# Nanobody swaps against an Oxalobacteraceae FlxA-like protein

Target, an FlxA-like protein from Oxalobacteraceae (possibly one domain of it): MVSSVLSGSARRMELSVSAQDQISMILKSIKGLRKKVVLLQKQLMEETDPQARVLLSKQIQDLQNTIALLERQIAQIEEAERRRAQMRQQAQLDMAAEHKRREQ

Starting nanobody (VHH): EVQLLESGGGLVQPGGSLRLSCAASGRTSGIKAMGWFRQAPGKGREFVATIRWSDGSTYYGDSVKGRFTISRDNSKNTAYLQMNSLRAEDTAVYYCAASQVKTRDLWLEEAYDYWGQGTQVTVSS

Folding the sequences together gives this model.
């Protein structure tokens, strides 16, 4: 699947299958919201009524705020995965050290 | 809206080199990264390389690391993929892609908002 693609990149790009699925779903949502932003921006460029322009501007800002929240959720998942990978690596090192002590 | 135009594909012998270009036009101010994916016949799309626009950081797929180099020219909104030491398994349609999302997971197709039409690279003796 896609998880094998980035082993040559920075280690912080290692994701579990579950985390990758969550991030992919969030990215799809952002893409949809961004398409809406583009459409509303085009409408705003053509709108001459001051009250309608205020409403369009508010709608655009609300969507952009939602996109920012979703980007923060991605960052939270990425950070949790980094911590989990660090804990797994430390556990492997601890098991190797314990094995070596038992051989002595 | 952003339009991406790839160029530079073609037929090359094993061990040869090619340089792909991807020029972005339109509303380019929101681009945060540009990169390349490829698709060989009968296979899924594979991440090749990406470059982050803000700091020039580069990321490569395992199959191309050490052989391919991605670079950029900010003044032309253009990314380049230098492909060296080409192999038969590099044969694919190469797609340029541009991202407007803030993420570190630029190897995921879902991070990219705009896609080129693709350019064929064929490595054959």
């Amino acid at each position: 699947m896609v998880s094998s693609v980035l082993s040559g990149s920075a280690r912080r790009m290692e994701l579990s299958v579950s985390a990758q699925d969550q991030i992919s779903m969030i990215l799809k949502s952002i893409k949809g919201l961004r398409k809406k932003v583009v459409l509303l921006q085009k409408q705003l460029m053509e709108e001459t009524d001051p009250q309608a322009r205020v409403l369009l501007s508010k709608q655009i800002q609300d969507l952009q705020n939602t996109i920012a929240l979703l980007e923060r959720q991605i960052a939270q998942i990425e950070e949790a995965e980094r911590r989990r990978a660090q804990m797994r690596q430390q556990a492997q090192l601890d098991m190797a050290a314990e094995h070596k002590r038992r051989e002595q | 809206e952003v339009q991406l135009l790839e160029s530079g594909g073609g037929l090359v012998q094993p061990g040869g080199s090619l340089r792909l270009s991807c020029a972005a036009s339109g509303r380019t101010s929101g681009i945060k990264a540009m990169g390349w994916f490829r698709q060989a016949p009968g296979k899924g799309r594979e991440f090749v390389a990406t470059i982050r626009w803000s700091d020039g950081s580069t990321y490569y797929g395992d199959s191309v690391k050490g052989r391919f180099t991605i670079s950029r020219d900010n003044s032309k909104n253009t990314a380049y993929l230098q492909m060296n030491s080409l192999r038969a398994e590099d044969t694919a349609v190469y797609y340029c892609a541009a991202s407007q999302v803030k993420t570190r997971d630029l190897w995921l197709e879902e991070a990219y908002d705009y896609w080129g039409q693709g350019t064929q690279v064929t490595v054959s003796s």

The site lay mainly on helices of the target, where the hydrophobic I23, L27 and I30 were accompanied by basic K28, K31 and R34 and acidic E71 and E78. The nanobody reached it almost entirely through CDR3. Binder residues 102 to 105 faced the acidic residues, V101 and L108 rested on target L27, and D113 formed a salt bridge with target R34.

Structures and binding changes were computed, not measured, with each outcome reflecting how a prediction model rated that variant's interface. Each swap was made in, and compared with, the working design, meaning the best one so far. Residue numbers are sequential along each chain and follow no antibody scheme.

## R104H

Swapping the CDR3 arginine at 104 for histidine left predicted binding essentially unchanged. R104 had rested against target E78 and hydrogen-bonded to it through the backbone, with its positive charge close to that of target R82. Histidine kept the E78 contacts without the charge pairing, and framework Y60 picked up packing on target S9. Relieving the possible repulsion brought no evident benefit, and R104 stayed.

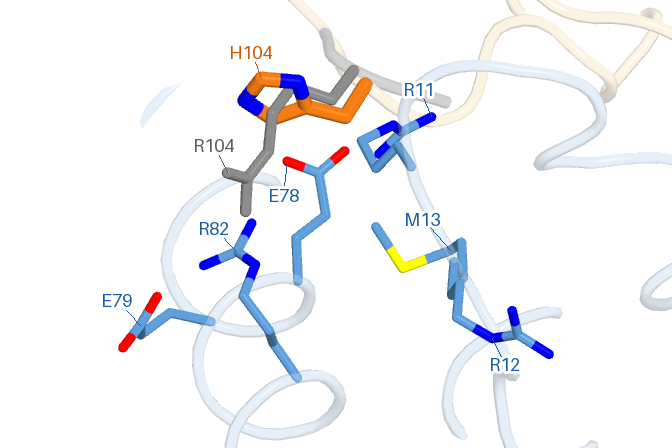
R104H near target M13, E78 and R82, with the old side chain in gray, the new one in orange and target residues in blue. Here and below, any dashes link polar atoms that lie close in one sampled model; only those that persist from model to model count as bonds in the text.

## R104I

Isoleucine at the same position was predicted to be harmless, though no help. It preserved the packing and backbone hydrogen bond with target E78 and also reached target M13. A backbone bond needs no particular side chain, which may be why such a different residue could stand in for arginine. The swap was not kept.

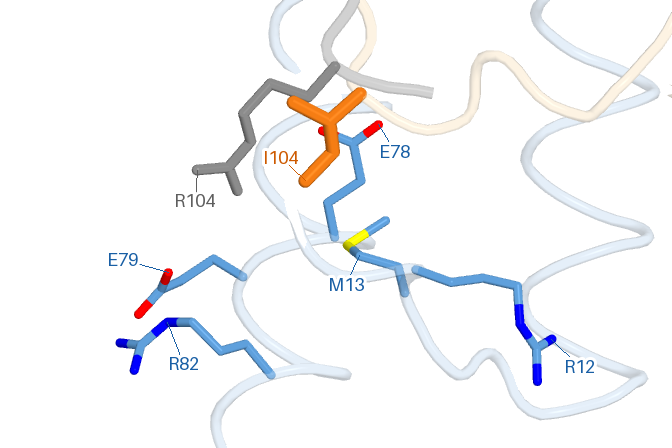
R104I with target R12, M13, E78, E79 and R82.

## R104Y

The design with tyrosine at 104 came out far behind in the prediction. Where arginine had held against target E78, this nanobody could not be placed reliably on the target at all. The long, rigid aromatic side chain may have been harder to accommodate than histidine or isoleucine, but there were no trustworthy contacts to confirm that.

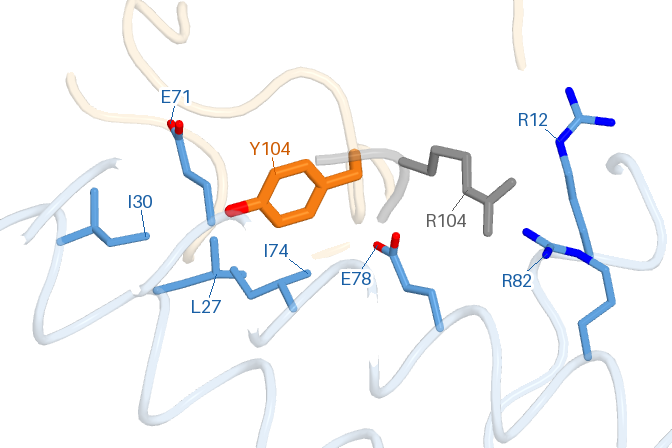
R104Y laid onto the earlier design's pose, with target residues including I74, E78 and R82.

## D105G

Predicted binding was reduced when CDR3 D105 became glycine. The aspartate had packed against target I23 and E78, despite sharing the glutamate's negative charge, whereas glycine only grazed E78. The nanobody shifted, and although its W107 gained a hydrogen bond to target Q20, V101 and K102 lost their hold on target E71. Lost packing and a more flexible loop plausibly outweighed any relief from removing the charge.

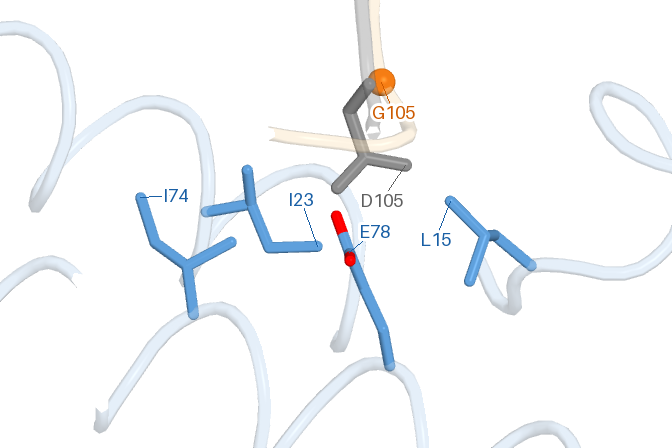
D105G with target L15, I23, I74 and E78.

## A111Y

The calculation strongly disfavored tyrosine in place of CDR3 A111. Alanine had only brushed target L27, yet the tyrosine design had no dependable binding geometry. Light contact does not necessarily mean spare room: a small residue may be what lets a loop lie close to a helix.

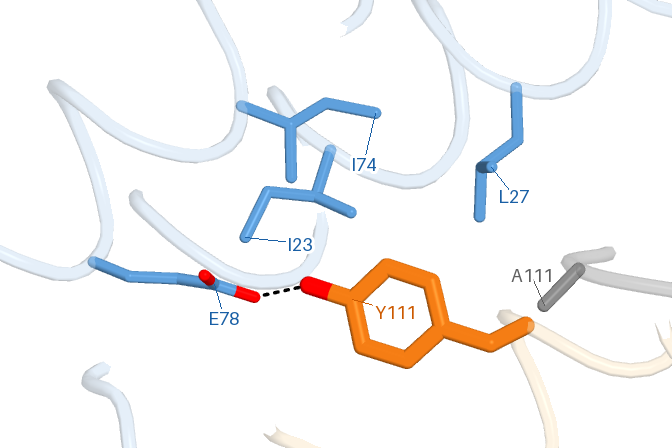
A111Y with target I23, L27, I74 and E78.

## Y112G

Replacing the neighboring Y112 with glycine gave much lower predicted affinity. The tyrosine's link to the target had been a backbone hydrogen bond to K31, which glycine could in principle also make, but no convincing complex emerged. The ring may have supported the shape of CDR3, or glycine may have loosened a backbone that needed to stay in place.

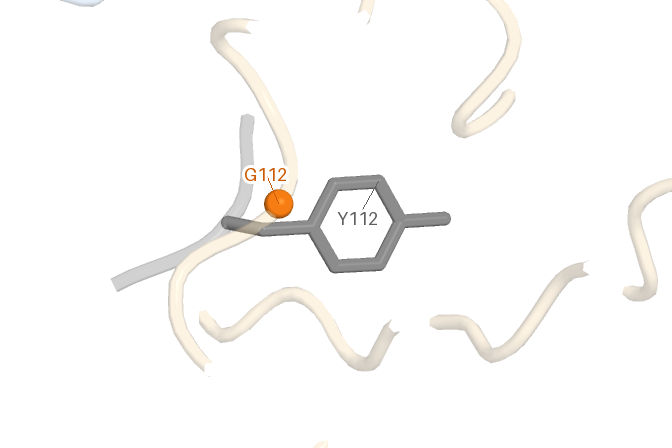
Y112G, with no target residue close enough to be drawn.

## E110R

Reversing the charge at CDR3 position 110 was predicted to be very harmful. E110 had lain against target S24, L27 and K28, and with arginine the model could not settle on a placement. Target K28 and K31 made this stretch of helix positive, so it probably suited a glutamate better than a longer, positive side chain. The starting nanobody remained the working design.

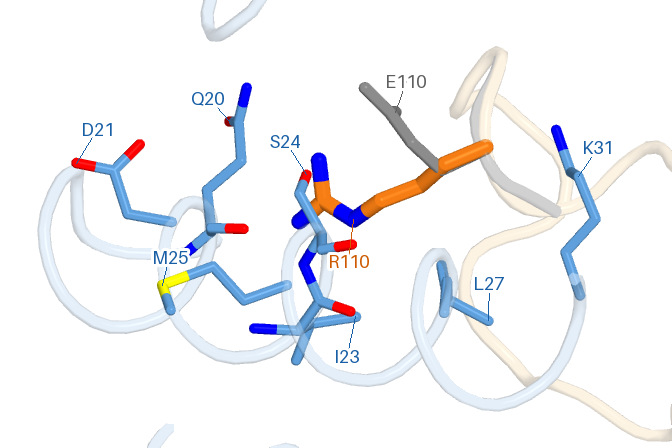
E110R laid onto the earlier design's pose, with target residues including S24, L27 and K31.

## V101T

Threonine in place of CDR3 V101 improved predicted binding. Valine had packed against target L27, I30 and E71. Threonine kept L27 and E71, gave up I30 and formed a hydrogen bond with target R34. The nanobody also repositioned, bringing framework E1 onto target V38 and A111 more firmly onto L27.

Threonine has nearly the shape of valine, with a hydroxyl replacing a methyl group. That likely suited a spot where hydrophobic surface met charged side chains. This became the working design.

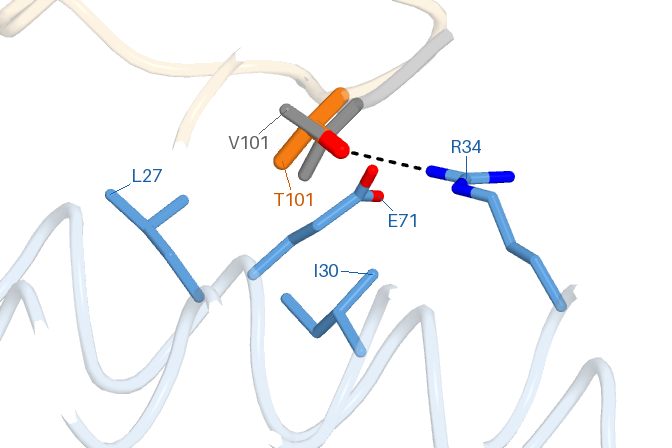
V101T with target L27, I30, R34 and E71.

## G56T

The CDR2 swap G56T made no appreciable difference to predicted binding. Neither glycine nor threonine was in consistent contact with the target, so although the pose moved, the added side chain apparently had nothing to engage. The working design kept G56.

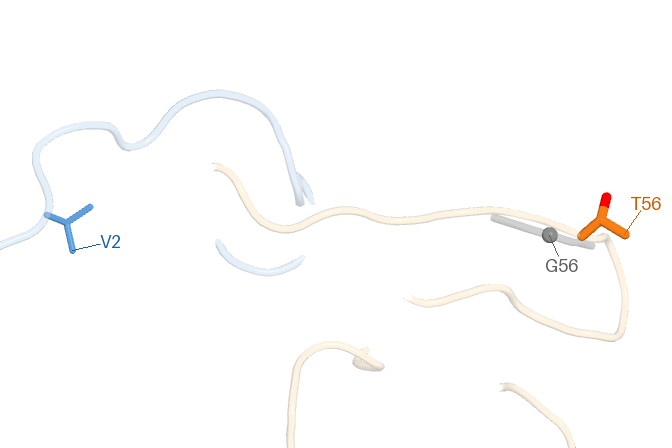
G56T with target V2.

## D105Y

With tyrosine replacing D105 in CDR3, the design came out ahead in the prediction. Aspartate had packed against target I23 and E78 and made a backbone hydrogen bond to E78, at the price of bringing like charges together. The neutral tyrosine retained the packing, extended it to target Q20 and hydrogen-bonded to target E81 instead.

As the pose adjusted, binder W107 gained a hydrogen bond to Q20 and L108 settled against target S24. Binder R27 lost a hydrogen bond to target Q41, and packing was lost between Q100 and target R34 and between T101 and target E71. The gain may have come from shedding the charge while still engaging the acidic patch, though the wider rearrangement could also have contributed. D105Y joined V101T in the working design.

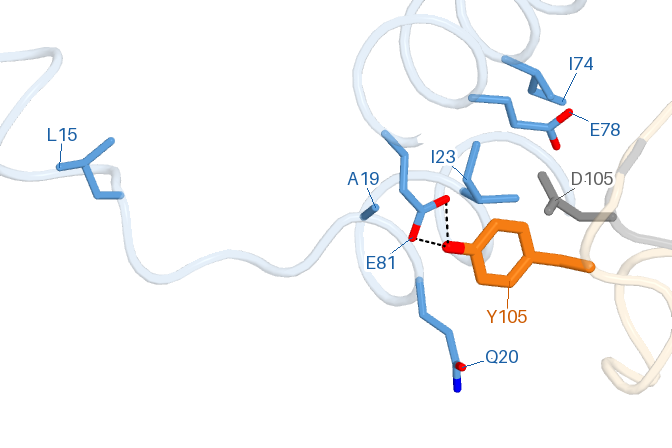
D105Y with target residues including Q20, I23, E78 and E81.

## A111R

Arginine at 111 sharply reduced predicted binding. In the working design, alanine again made only glancing contact with target L27, and the arginine design yielded no credible pose. Tyrosine and arginine differ chemically but are both large, so lack of space was the simplest reading of the two results.

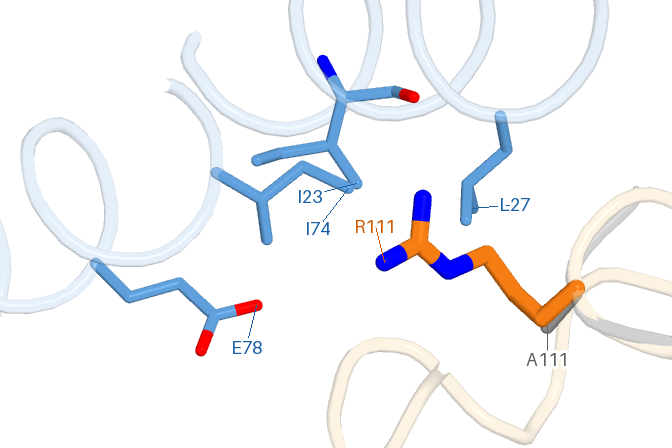
A111R laid onto the earlier design's pose, with target I23, L27, I74 and E78.

## L108N

Changing CDR3 L108 to asparagine was heavily disfavored by the calculation. Leucine had sat against target Q20 and S24, one helical turn apart, while the asparagine design could not be positioned with confidence. Even polar residues offer surface for packing, and the smaller, polar asparagine may have covered it poorly.

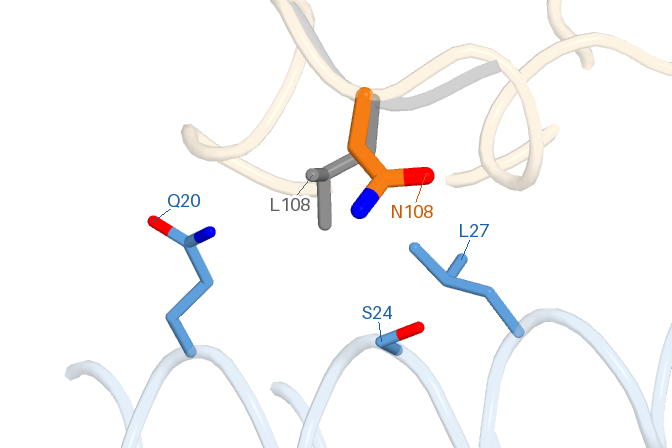
L108N laid onto the earlier design's pose, with target Q20, S24 and L27.

## R104K

Predicted affinity held about level with lysine at 104. By this stage R104 had a salt bridge to target E81 alongside its packing and backbone hydrogen bond with E78. Lysine, also flexible and positive, reproduced all of these. With nothing gained, the working design retained arginine.

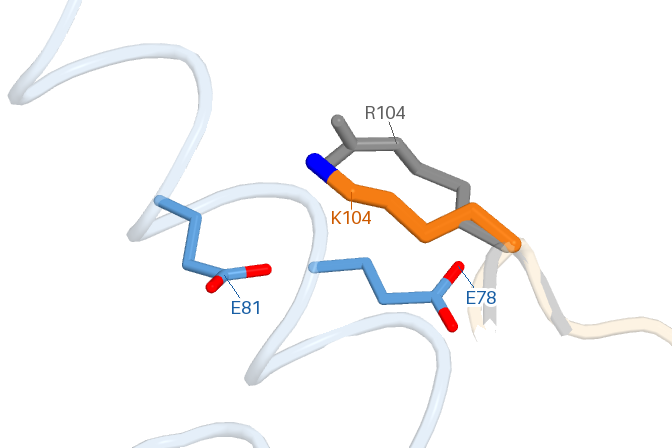
R104K with target E78 and E81, the old binder laid onto the new pose.

## Y105S

Shrinking Y105 to serine was predicted to be harmless. The ring's packing on target Q20, I23 and E78 and its bond to E81 gave way to side-chain and backbone hydrogen bonds with E78. In the altered pose, binder T101 and K102 regained contact with target E71, while L108 and E110 lost their respective packing and hydrogen bond with target S24. One set of contacts seemed to compensate for the other, so a large ring was not essential here. Y105 stayed in the working design.

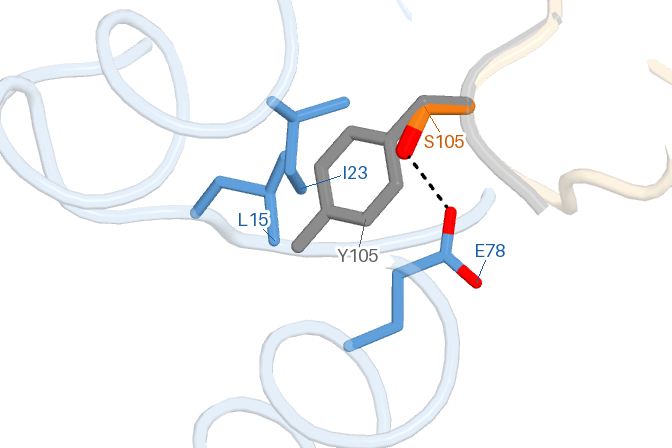
Y105S with target L15, I23 and E78, the old binder laid onto the new pose.

## L108F

Phenylalanine at 108 put the design far behind in the prediction. Leucine's packing against target Q20 and S24 was replaced by no reliable arrangement. Phenylalanine is also hydrophobic, so this result, together with L108N, suggested that leucine's size and branched shape mattered as well as its nonpolar character.

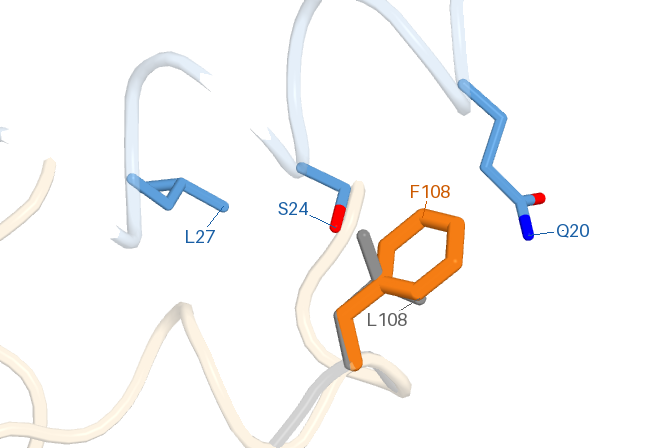
L108F laid onto the earlier design's pose, with target Q20, S24 and L27.

## Y105N

Predicted affinity was much lower with asparagine replacing Y105. Asparagine still packed against target I23 and E78 and hydrogen-bonded to E78, but lacked tyrosine's reach to Q20 and E81. The nanobody shifted: W107 left target Q20 for R12 and L15, L108 came off target S24, and K102 gained a backbone hydrogen bond to target E71.

Losing the hold of W107 on Q20, which the serine design did not lose, may have mattered. The contacts at 105 alone did not explain so large a drop, and the swap was not kept.

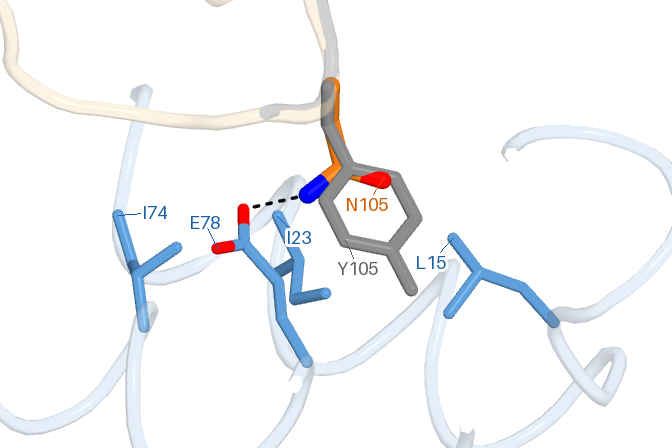
Y105N with target L15, I23, I74 and E78, the old binder laid onto the new pose.

## V101T with D105Y

The best design overall carried V101T and D105Y. Its predicted binding was greatly improved over the start, although the modelled interface was only moderately confident.

Final nanobody: EVQLLESGGGLVQPGGSLRLSCAASGRTSGIKAMGWFRQAPGKGREFVATIRWSDGSTYYGDSVKGRFTISRDNSKNTAYLQMNSLRAEDTAVYYCAASQTKTRYLWLEEAYDYWGQGTQVTVSS

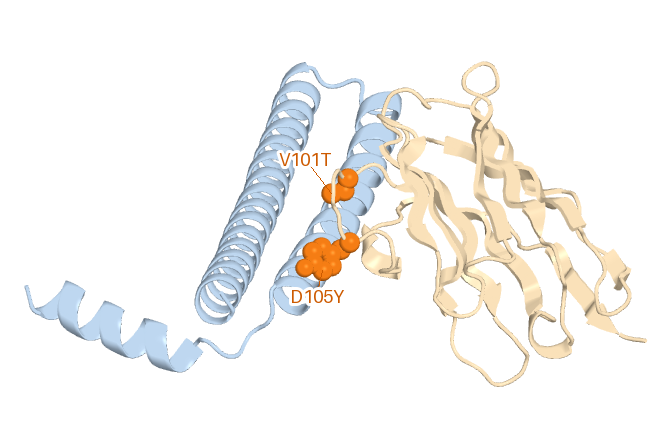
The whole final complex, with the target in pale blue, the binder in pale orange and the V101T and D105Y side chains as orange spheres.

## What the predictions favored

The predictions favored an interface carried by CDR3. On the target's basic side, a small hydroxyl-bearing threonine at binder position 101 both packed against L27 and hydrogen-bonded to R34. Binder Q100 and D113 also held R34, Y112 bonded through its backbone to K31, and acidic E110 lay against L27 and K28. Further along that helix, binder W107 and L108 covered target Q20 and S24.

On the acidic side, binder residues 103 to 105 engaged target E78 and E81. Tyrosine or serine did best at 105, but merely removing the negative charge was not enough, since glycine and asparagine were both disfavored. Position 104 tolerated histidine, isoleucine and lysine in place of arginine.

The other changes to avoid, according to the calculation, were tyrosine at 104, a polar or aromatic replacement for leucine at 108, a positive arginine at 110, a bulky residue in place of alanine at 111, and glycine at 112.